Scientist: How does a nanobody grip a site where greasy and polar helical side chains sit beside an acidic loop? That is the problem posed by the hydrogenase nickel incorporation protein HypA from the Bacteroidota/Chlorobiota group.

The target is: MIVKCKNCLPKEGIDIPDFAISEKSKLIEFTIQSPLHTTNYLIDNLKLSHKDAKYIVTHINKIYGQCNRCKFDQLDEEYISCPKCGALNFNWKTDNGEEI

The starting nanobody, numbered sequentially rather than by an antibody scheme, is: EVQLVESGGGVVQPGGSLRLSCAASGFTFRDNIMYWYRQAAGIERELIASIEDDNTTLYVKSVKGRFTISRDNSENTMYLQMNSLRAEDTGLYYCAKLEIFQLRRGGRRILVQFYWGQGTLVTVSS

Folding the sequences together gives this model.
Amino acid sequence: MIVKCKNCLPKEGIDIPDFAISEKSKLIEFTIQSPLHTTNYLIDNLKLSHKDAKYIVTHINKIYGQCNRCKFDQLDEEYISCPKCGALNFNWKTDNGEEI
Amino acid sequence: EVQLVESGGGVVQPGGSLRLSCAASGFTFRDNIMYWYRQAAGIERELIASIEDDNTTLYVKSVKGRFTISRDNSENTMYLQMNSLRAEDTGLYYCAKLEIFQLRRGGRRILVQFYWGQGTLVTVSS
């Protein structure tokens, strides 16, 4: 699928895998620990280009609903530009974490 | 109560090998991604490898090709085979798991809990 970040290169966006929910969950867990580990997974295990991997990792939301760039916290779609700051968000809703 | 116990560390010459073990209890081991970290004196712990529940592995560049992570879900044990050891591999080696808690109050937030063992010391010196 094509995703587009206004402030990123390439301007026309990139084609990303249609990630399964289990894969979204692991990418979030890796990113919480180390964005570099997520980048390495995308390159080494999913065979993505270095450029595409970095494009993806930059936009992964650690917390569903919370913009990865600013404090806006009411995102409600999976691939969405933040209405406050315009940043692209991979706002994945997963089973990560036990609610407290 | 999550418990992780590392073992198998020791003193070895450059080019040598060691096999580390991580015995796990207090959680469903086979459902968790497991991690090896290491810590050299005066630096923060660094993630060096991960193994998923399906045995998919991932390594940082500095150990890739020399270290092999594995798991035995029937024994609740993770392993790190370390070959071609170098002086820069000297440090305290930890196995780890991550627990994520979602907090509802004050907007959406998460609490990340790391669980570590006590570590096992690896010394590579001539």

Colleague: Every effect here rests on a prediction model's assessment of the interface, so structures and outcomes are computed, not measured. The binder's CDR1, CDR2 and framework meet the helical surface, while CDR3 also reaches the loops. Each variant builds on the best design so far, the template.

Scientist: Is the variant with Tyr35Pro, Glu52Met and Arg104Lys predicted to bind less well than the start?

Colleague: Yes, far less well. In the template, CDR1's Tyr35 hydrogen-bonds to target Glu29 and Gln33, while CDR2's Glu52 and CDR3's Arg104 form salt bridges with target Lys26 and Glu99. Proline lacks the hydroxyl and methionine the charge, but no reliable pose emerges to show which matters.

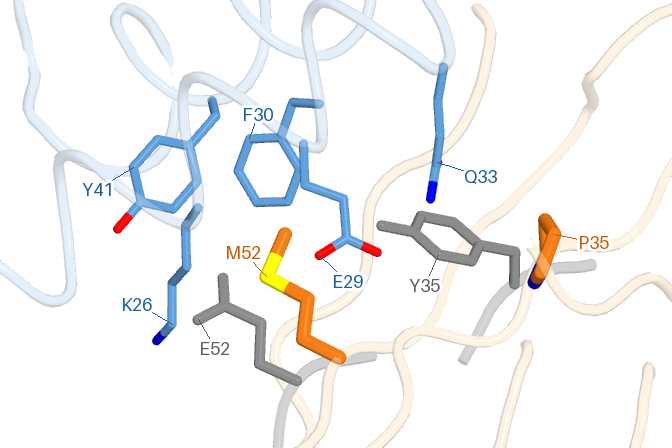
Glu52Met and Tyr35Pro near target Lys26, Glu29, Phe30 and Gln33, with old side chains gray, new ones orange and target residues blue. Dashes in these pictures mark polar contacts in a single prediction; only those that persist from model to model count as bonds in the text.

Scientist: Are Phe101Tyr and Gln102Ile, in CDR3, bad news for binding?

Colleague: No, good news: predicted binding rises, and this becomes the template. Tyr101 keeps the contact with target Ile100 and adds Glu98. Ile102 gives up a hydrogen bond to target Asn96 but lies against Glu99, retaining the backbone pairing with Glu98 and Ile100. Binder Arg108 also gains a salt bridge to target Glu99. Together, the replacements may fit the acidic loop better.

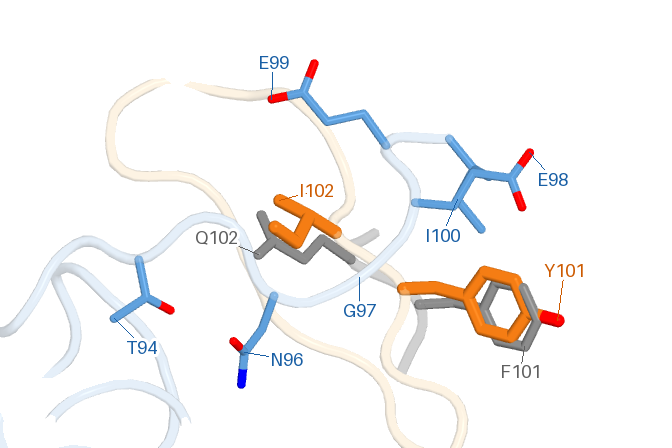
Gln102Ile and Phe101Tyr beside target Asn96 through Ile100.

Scientist: Judge Ser50Gly, Thr56Tyr and Leu103Arg: does predicted binding drop?

Colleague: Yes, sharply. CDR2's Ser50 hydrogen-bonds to target His37, Thr56 grazes target Tyr41 and Asn45, and CDR3's Leu103 rests on target Ile100. Glycine cannot make serine's side-chain bond, a possible cause, though the variant's placement is uncertain.

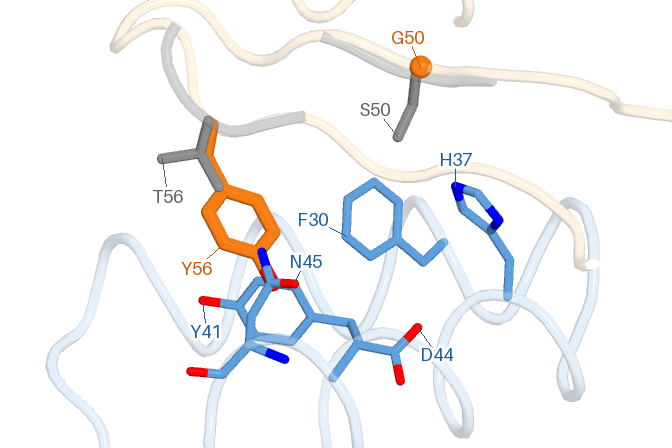
Thr56Tyr and Ser50Gly laid onto the earlier pose, near target His37, Tyr41 and Asn45.

Scientist: Does the CDR3 variant with Ile100Gln and Gly106Asn bind less well than the template?

Colleague: Yes, far less well in the prediction. Binder Ile100 touches target Glu29, Ile32 and Gly97 and pairs with the Glu98 backbone, whereas Gly106 has no steady partner. Either replacement might alter the loop's shape, but there is no dependable pose to check.

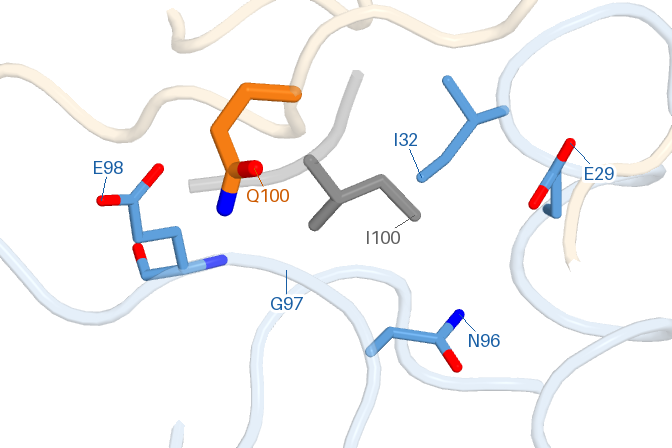
Ile100Gln laid onto the earlier pose, near target Glu29, Ile32 and Gly97.

Scientist: Frankly, are Asn55Gly, Leu58Val and Ile110Tyr bad news?

Colleague: No, modelled binding rises, and all three carry forward. In CDR2, Val58 keeps leucine's contacts with target His37, Asn40 and Tyr41 and adds Phe30, while the backbone of binder Tyr59 gains a hydrogen bond to Asn40. The shorter side chain may let this stretch settle closer. In CDR3, Tyr110 keeps target Ile63 and trades Ile32 for Tyr64 and Thr94. Binder position 55 makes no steady contact either way.

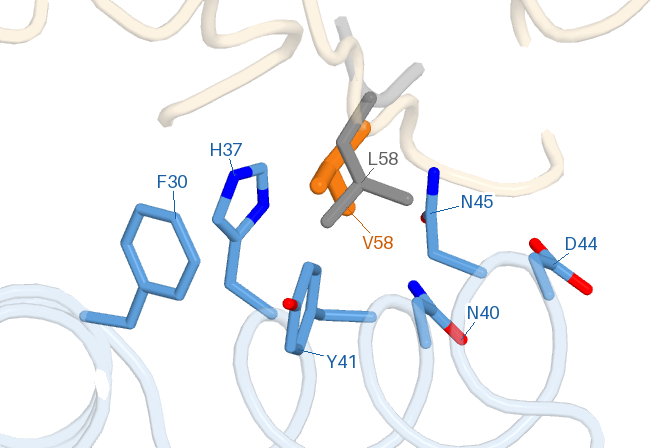
Leu58Val among target Phe30, His37, Asn40 and Tyr41.

Scientist: Judge Tyr35Gln, Glu52Leu and Arg105Glu: does predicted binding drop?

Colleague: Yes, steeply, leaving no trustworthy pose. Glutamine lacks the ring that Tyr35 lays against target Phe30, and leucine cannot form Glu52's salt bridge with target Lys26. CDR3's Arg105 has no steady contact, although a negative charge there might suit the acidic loop poorly.

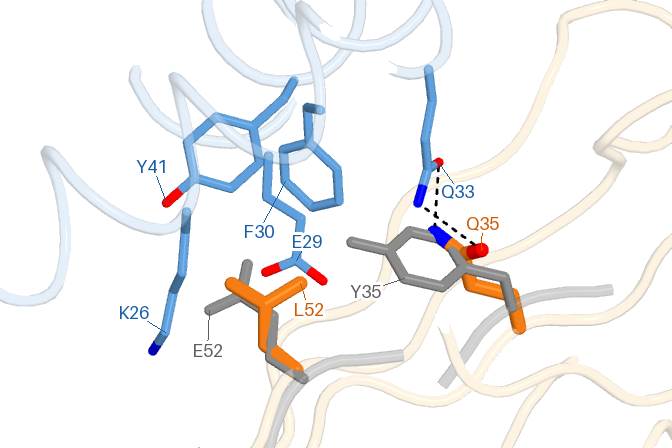
Tyr35Gln and Glu52Leu near target Lys26, Glu29, Phe30 and Gln33.

Scientist: Is the variant with Thr57Ser and Leu103Arg expected to bind less well?

Colleague: No, better, and it becomes the template. CDR2's Ser57 keeps the backbone hydrogen bond to target Asn45, and Arg103 touches target Ile100 as leucine does. Binder Arg104 even loses a backbone bond to that residue, so the contacts don't explain the gain. It does suggest that Leu103Arg alone is not behind the earlier loss.

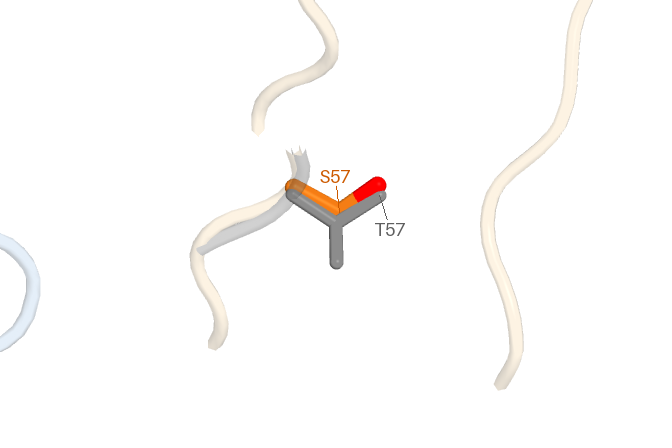
Thr57Ser, with no target residue close enough to draw.

Scientist: Are Ser57Thr, Ile100Asn and Arg104Phe bad news?

Colleague: Yes, predicted binding suffers. Asn100 loses isoleucine's contact with target Glu29 and its backbone pairing with Glu98. The pose shifts, separating binder Tyr101 from target Glu98 and Ile100, and binder Leu98 from target Gln33. Thr57 keeps its backbone bond, and Phe104, like arginine, only skims the loop. The cost may come from losing contacts without gaining others.

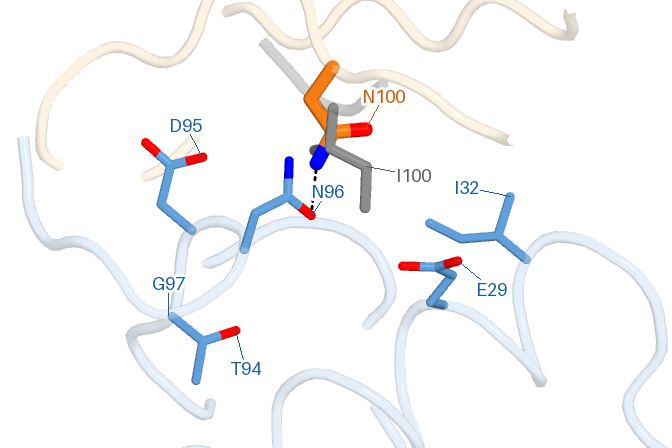
Ile100Asn near target Glu29, Ile32 and Gly97.

Scientist: Judge Ile33Phe with Ile102Leu: does binding drop?

Colleague: Yes, the computed drop is large. CDR1's Phe33 touches target Lys26 and Phe30, as isoleucine does. Leu102 keeps the backbone pairing but loses target Thr94 and Glu99, and binder Tyr110 also loses Thr94. Side-chain branching may matter here, though the bulkier Phe33 could contribute too.

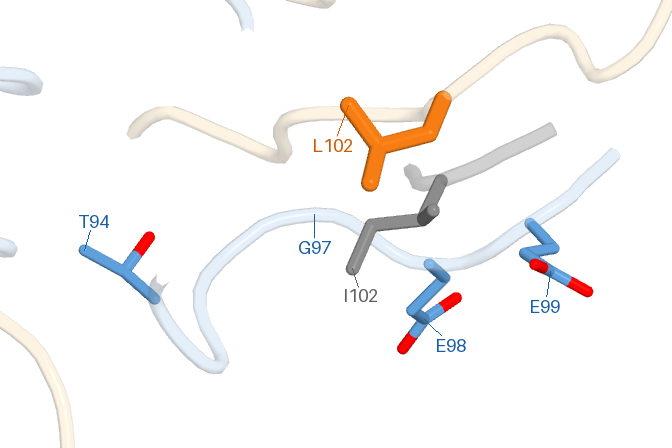
Ile102Leu beside target Thr94, Gly97, Glu98 and Glu99.

Scientist: Does the variant with Ser50Asn, Ser57Thr and Arg109Asp bind less well?

Colleague: Yes, far less well as modelled, with no convincing placement. Asparagine may not reproduce serine's fit against target His37. Position 57 bonds through its backbone, which threonine can also do. CDR3's Arg109 only brushes target Ile63, but its charge reversal could matter near acidic residues.

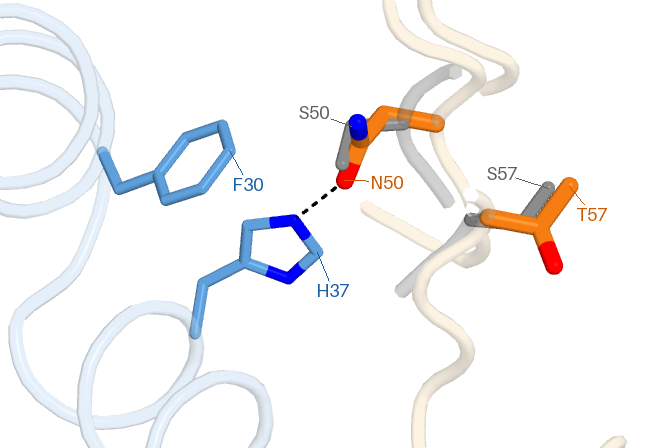
Ser50Asn and Ser57Thr with target Phe30 and His37.

Scientist: Plainly, are Ile100Arg, Arg103Trp and Arg104Asn bad news?

Colleague: No, good news: predicted binding rises, giving a new template with a shifted pose. Where Arg103 touches only target Ile100, Trp103 spreads across Ile63, Tyr64, Gly97, Glu98 and Glu99, and its backbone pairs with target Glu98 and Ile100. Binder Tyr101 moves onto target Ile32 and Gly97 and hydrogen-bonds to the Lys62 backbone. Arg100 loses isoleucine's contacts, and Asn104 stays peripheral. The broad indole plausibly compensates by bridging two target loops, although no variant isolates it.

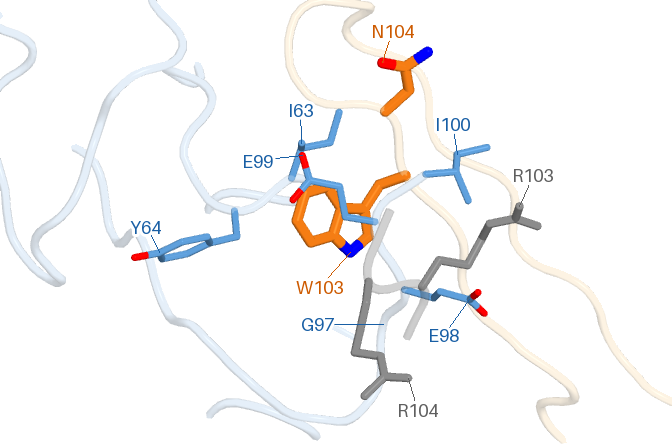
Arg103Trp and Arg104Asn near target Ile63, Tyr64 and Gly97 through Ile100, with the old binder laid onto the new pose.

Scientist: Judge Tyr35Gln with Tyr110Trp: does predicted binding drop?

Colleague: Yes, greatly, and the new contacts cannot be assigned. Glutamine can hydrogen-bond but may not match tyrosine's reach and flat surface. Binder Tyr110 now sits against target Ile32, Lys62 and Ile63, where tryptophan might be too large.

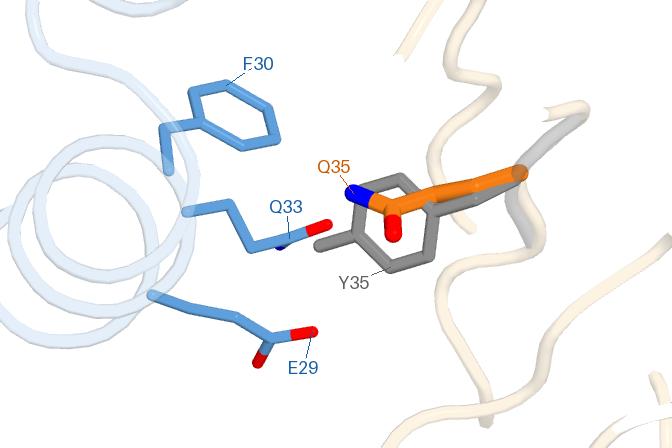
Tyr35Gln laid onto the earlier pose, beside target Glu29, Phe30 and Gln33.

Scientist: Is the variant with Val58Glu, Arg108Leu and Val112Pro predicted to bind less well?

Colleague: Yes, far less well, without a settled pose. Glutamate brings a charge to Val58's largely aromatic patch. Leucine cannot make Arg108's hydrogen bonds to the backbone of target Cys67 and Cys70. Proline could distort CDR3 where Val112 meets target Ile32. Any of these might be responsible.

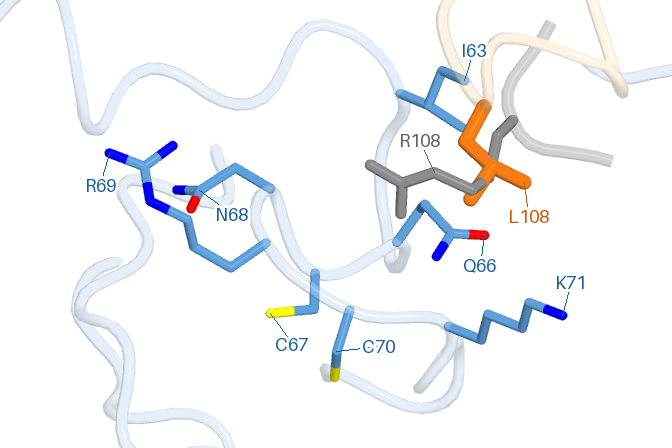
Arg108Leu laid onto the earlier pose, near target Gln66, Cys67 and Cys70.

Scientist: Are Ser50Ala, Ile102His and Phe114Gln bad news?

Colleague: Yes, predicted binding suffers badly. Alanine removes the hydroxyl that bonds to target His37. The other replacements make nonpolar side chains polar, where binder Ile102 meets target Ile100 and binder Phe114 meets target Gln33. With the pose uncertain, these remain possible causes only.

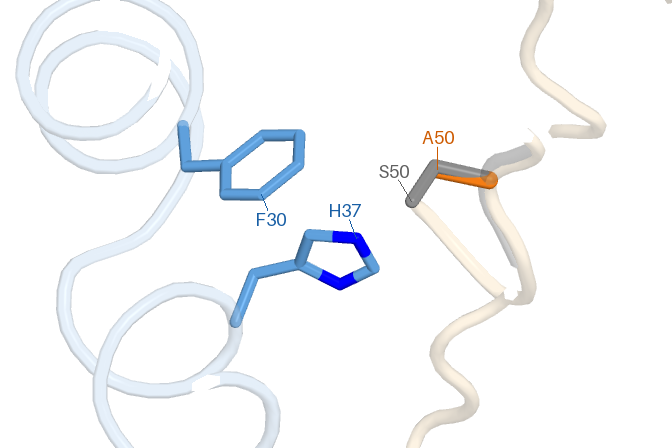
Ser50Ala laid onto the earlier pose, beside target Phe30 and His37.

Scientist: Judge Tyr35Trp with Ser50Trp: does binding drop?

Colleague: Yes, modelled binding plunges, and no clear arrangement emerges. Both template residues offer hydroxyls to the helical surface, at target Glu29, Gln33 and His37. Two indoles remove those hydroxyls and probably crowd the site.

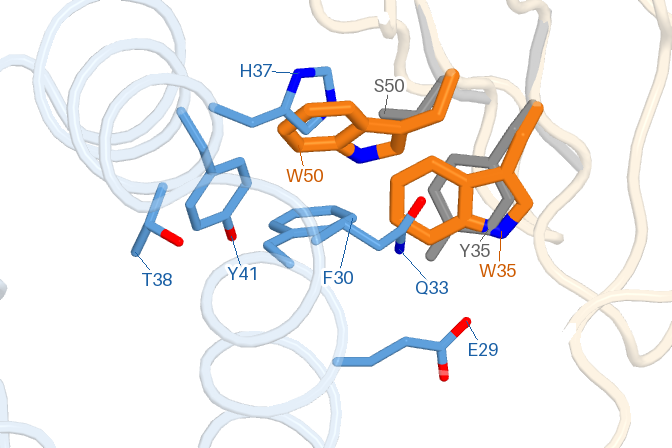
Tyr35Trp and Ser50Trp laid onto the earlier pose, near target Glu29, Phe30, Gln33 and His37.

Scientist: Does the variant with Tyr35Leu and Arg108Phe bind less well?

Colleague: Yes, far less well by prediction. Both replacements keep bulk but give up hydrogen-bonding groups, which in the template reach target Glu29 and Gln33 and the Cys67 and Cys70 backbone. That may explain the loss, though no reliable pose confirms it.

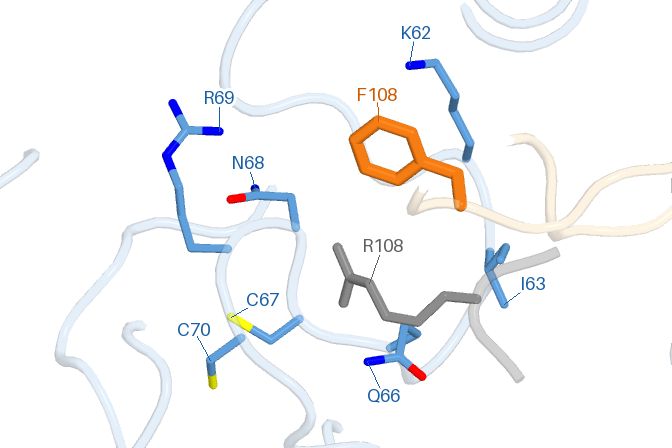
Arg108Phe laid onto the earlier pose, near target Gln66, Cys67 and Cys70.

Scientist: Are Tyr35Ile and Asn104Val bad news?

Colleague: Yes, expected binding suffers heavily, and the pose is unresolved. Asn104 merely grazes target Ile63 and Ile100, so losing Tyr35's ring and hydroxyl seems the likelier cause.

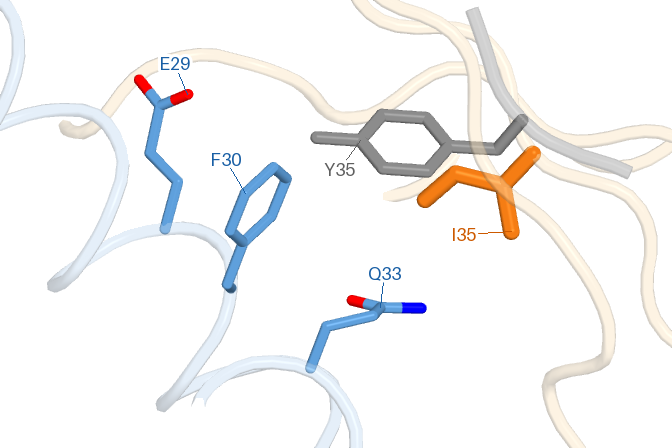
Tyr35Ile beside target Glu29, Phe30 and Gln33.

Scientist: Which design comes out best?

Colleague: The one carrying Asn55Gly, Thr57Ser, Leu58Val, Ile100Arg, Phe101Tyr, Gln102Ile, Leu103Trp, Arg104Asn and Ile110Tyr. It is predicted to bind far better than the start, with a confidently modelled interface.

Its sequence is: EVQLVESGGGVVQPGGSLRLSCAASGFTFRDNIMYWYRQAAGIERELIASIEDDGTSVYVKSVKGRFTISRDNSENTMYLQMNSLRAEDTGLYYCAKLERYIWNRGGRRYLVQFYWGQGTLVTVSS

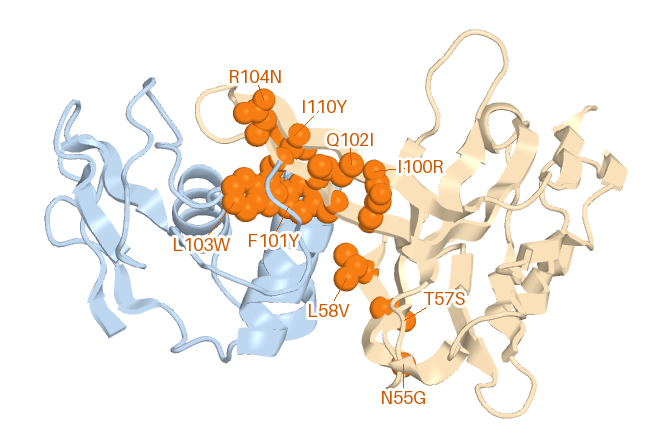
The whole final complex, with the target pale blue, the binder pale orange and side chains that differ from the start as orange spheres.

Scientist: So what does this target want from a binder?

Colleague: On the helical surface, the predictions favor Tyr35's ring and hydroxyl against target Glu29, Phe30 and Gln33, and the small, polar Ser50 against target His37. Every variant replacing either fares far worse, though always alongside other replacements. The best design also has compact, nonpolar Val58 on the aromatic patch and acidic Glu52 opposite target Lys26.

At the loops, they favor CDR3 backbone pairing with target Glu98 and Ile100, aromatics at binder positions 101, 103 and 110, and Arg108 donating hydrogen bonds to the target backbone. Binder Ile100 appears dispensable when neighbors gain contacts. The predictions argue against replacement sets that strip hydrogen-bonding groups from the helical interface, put charge on the aromatic patch, or introduce proline at contact positions.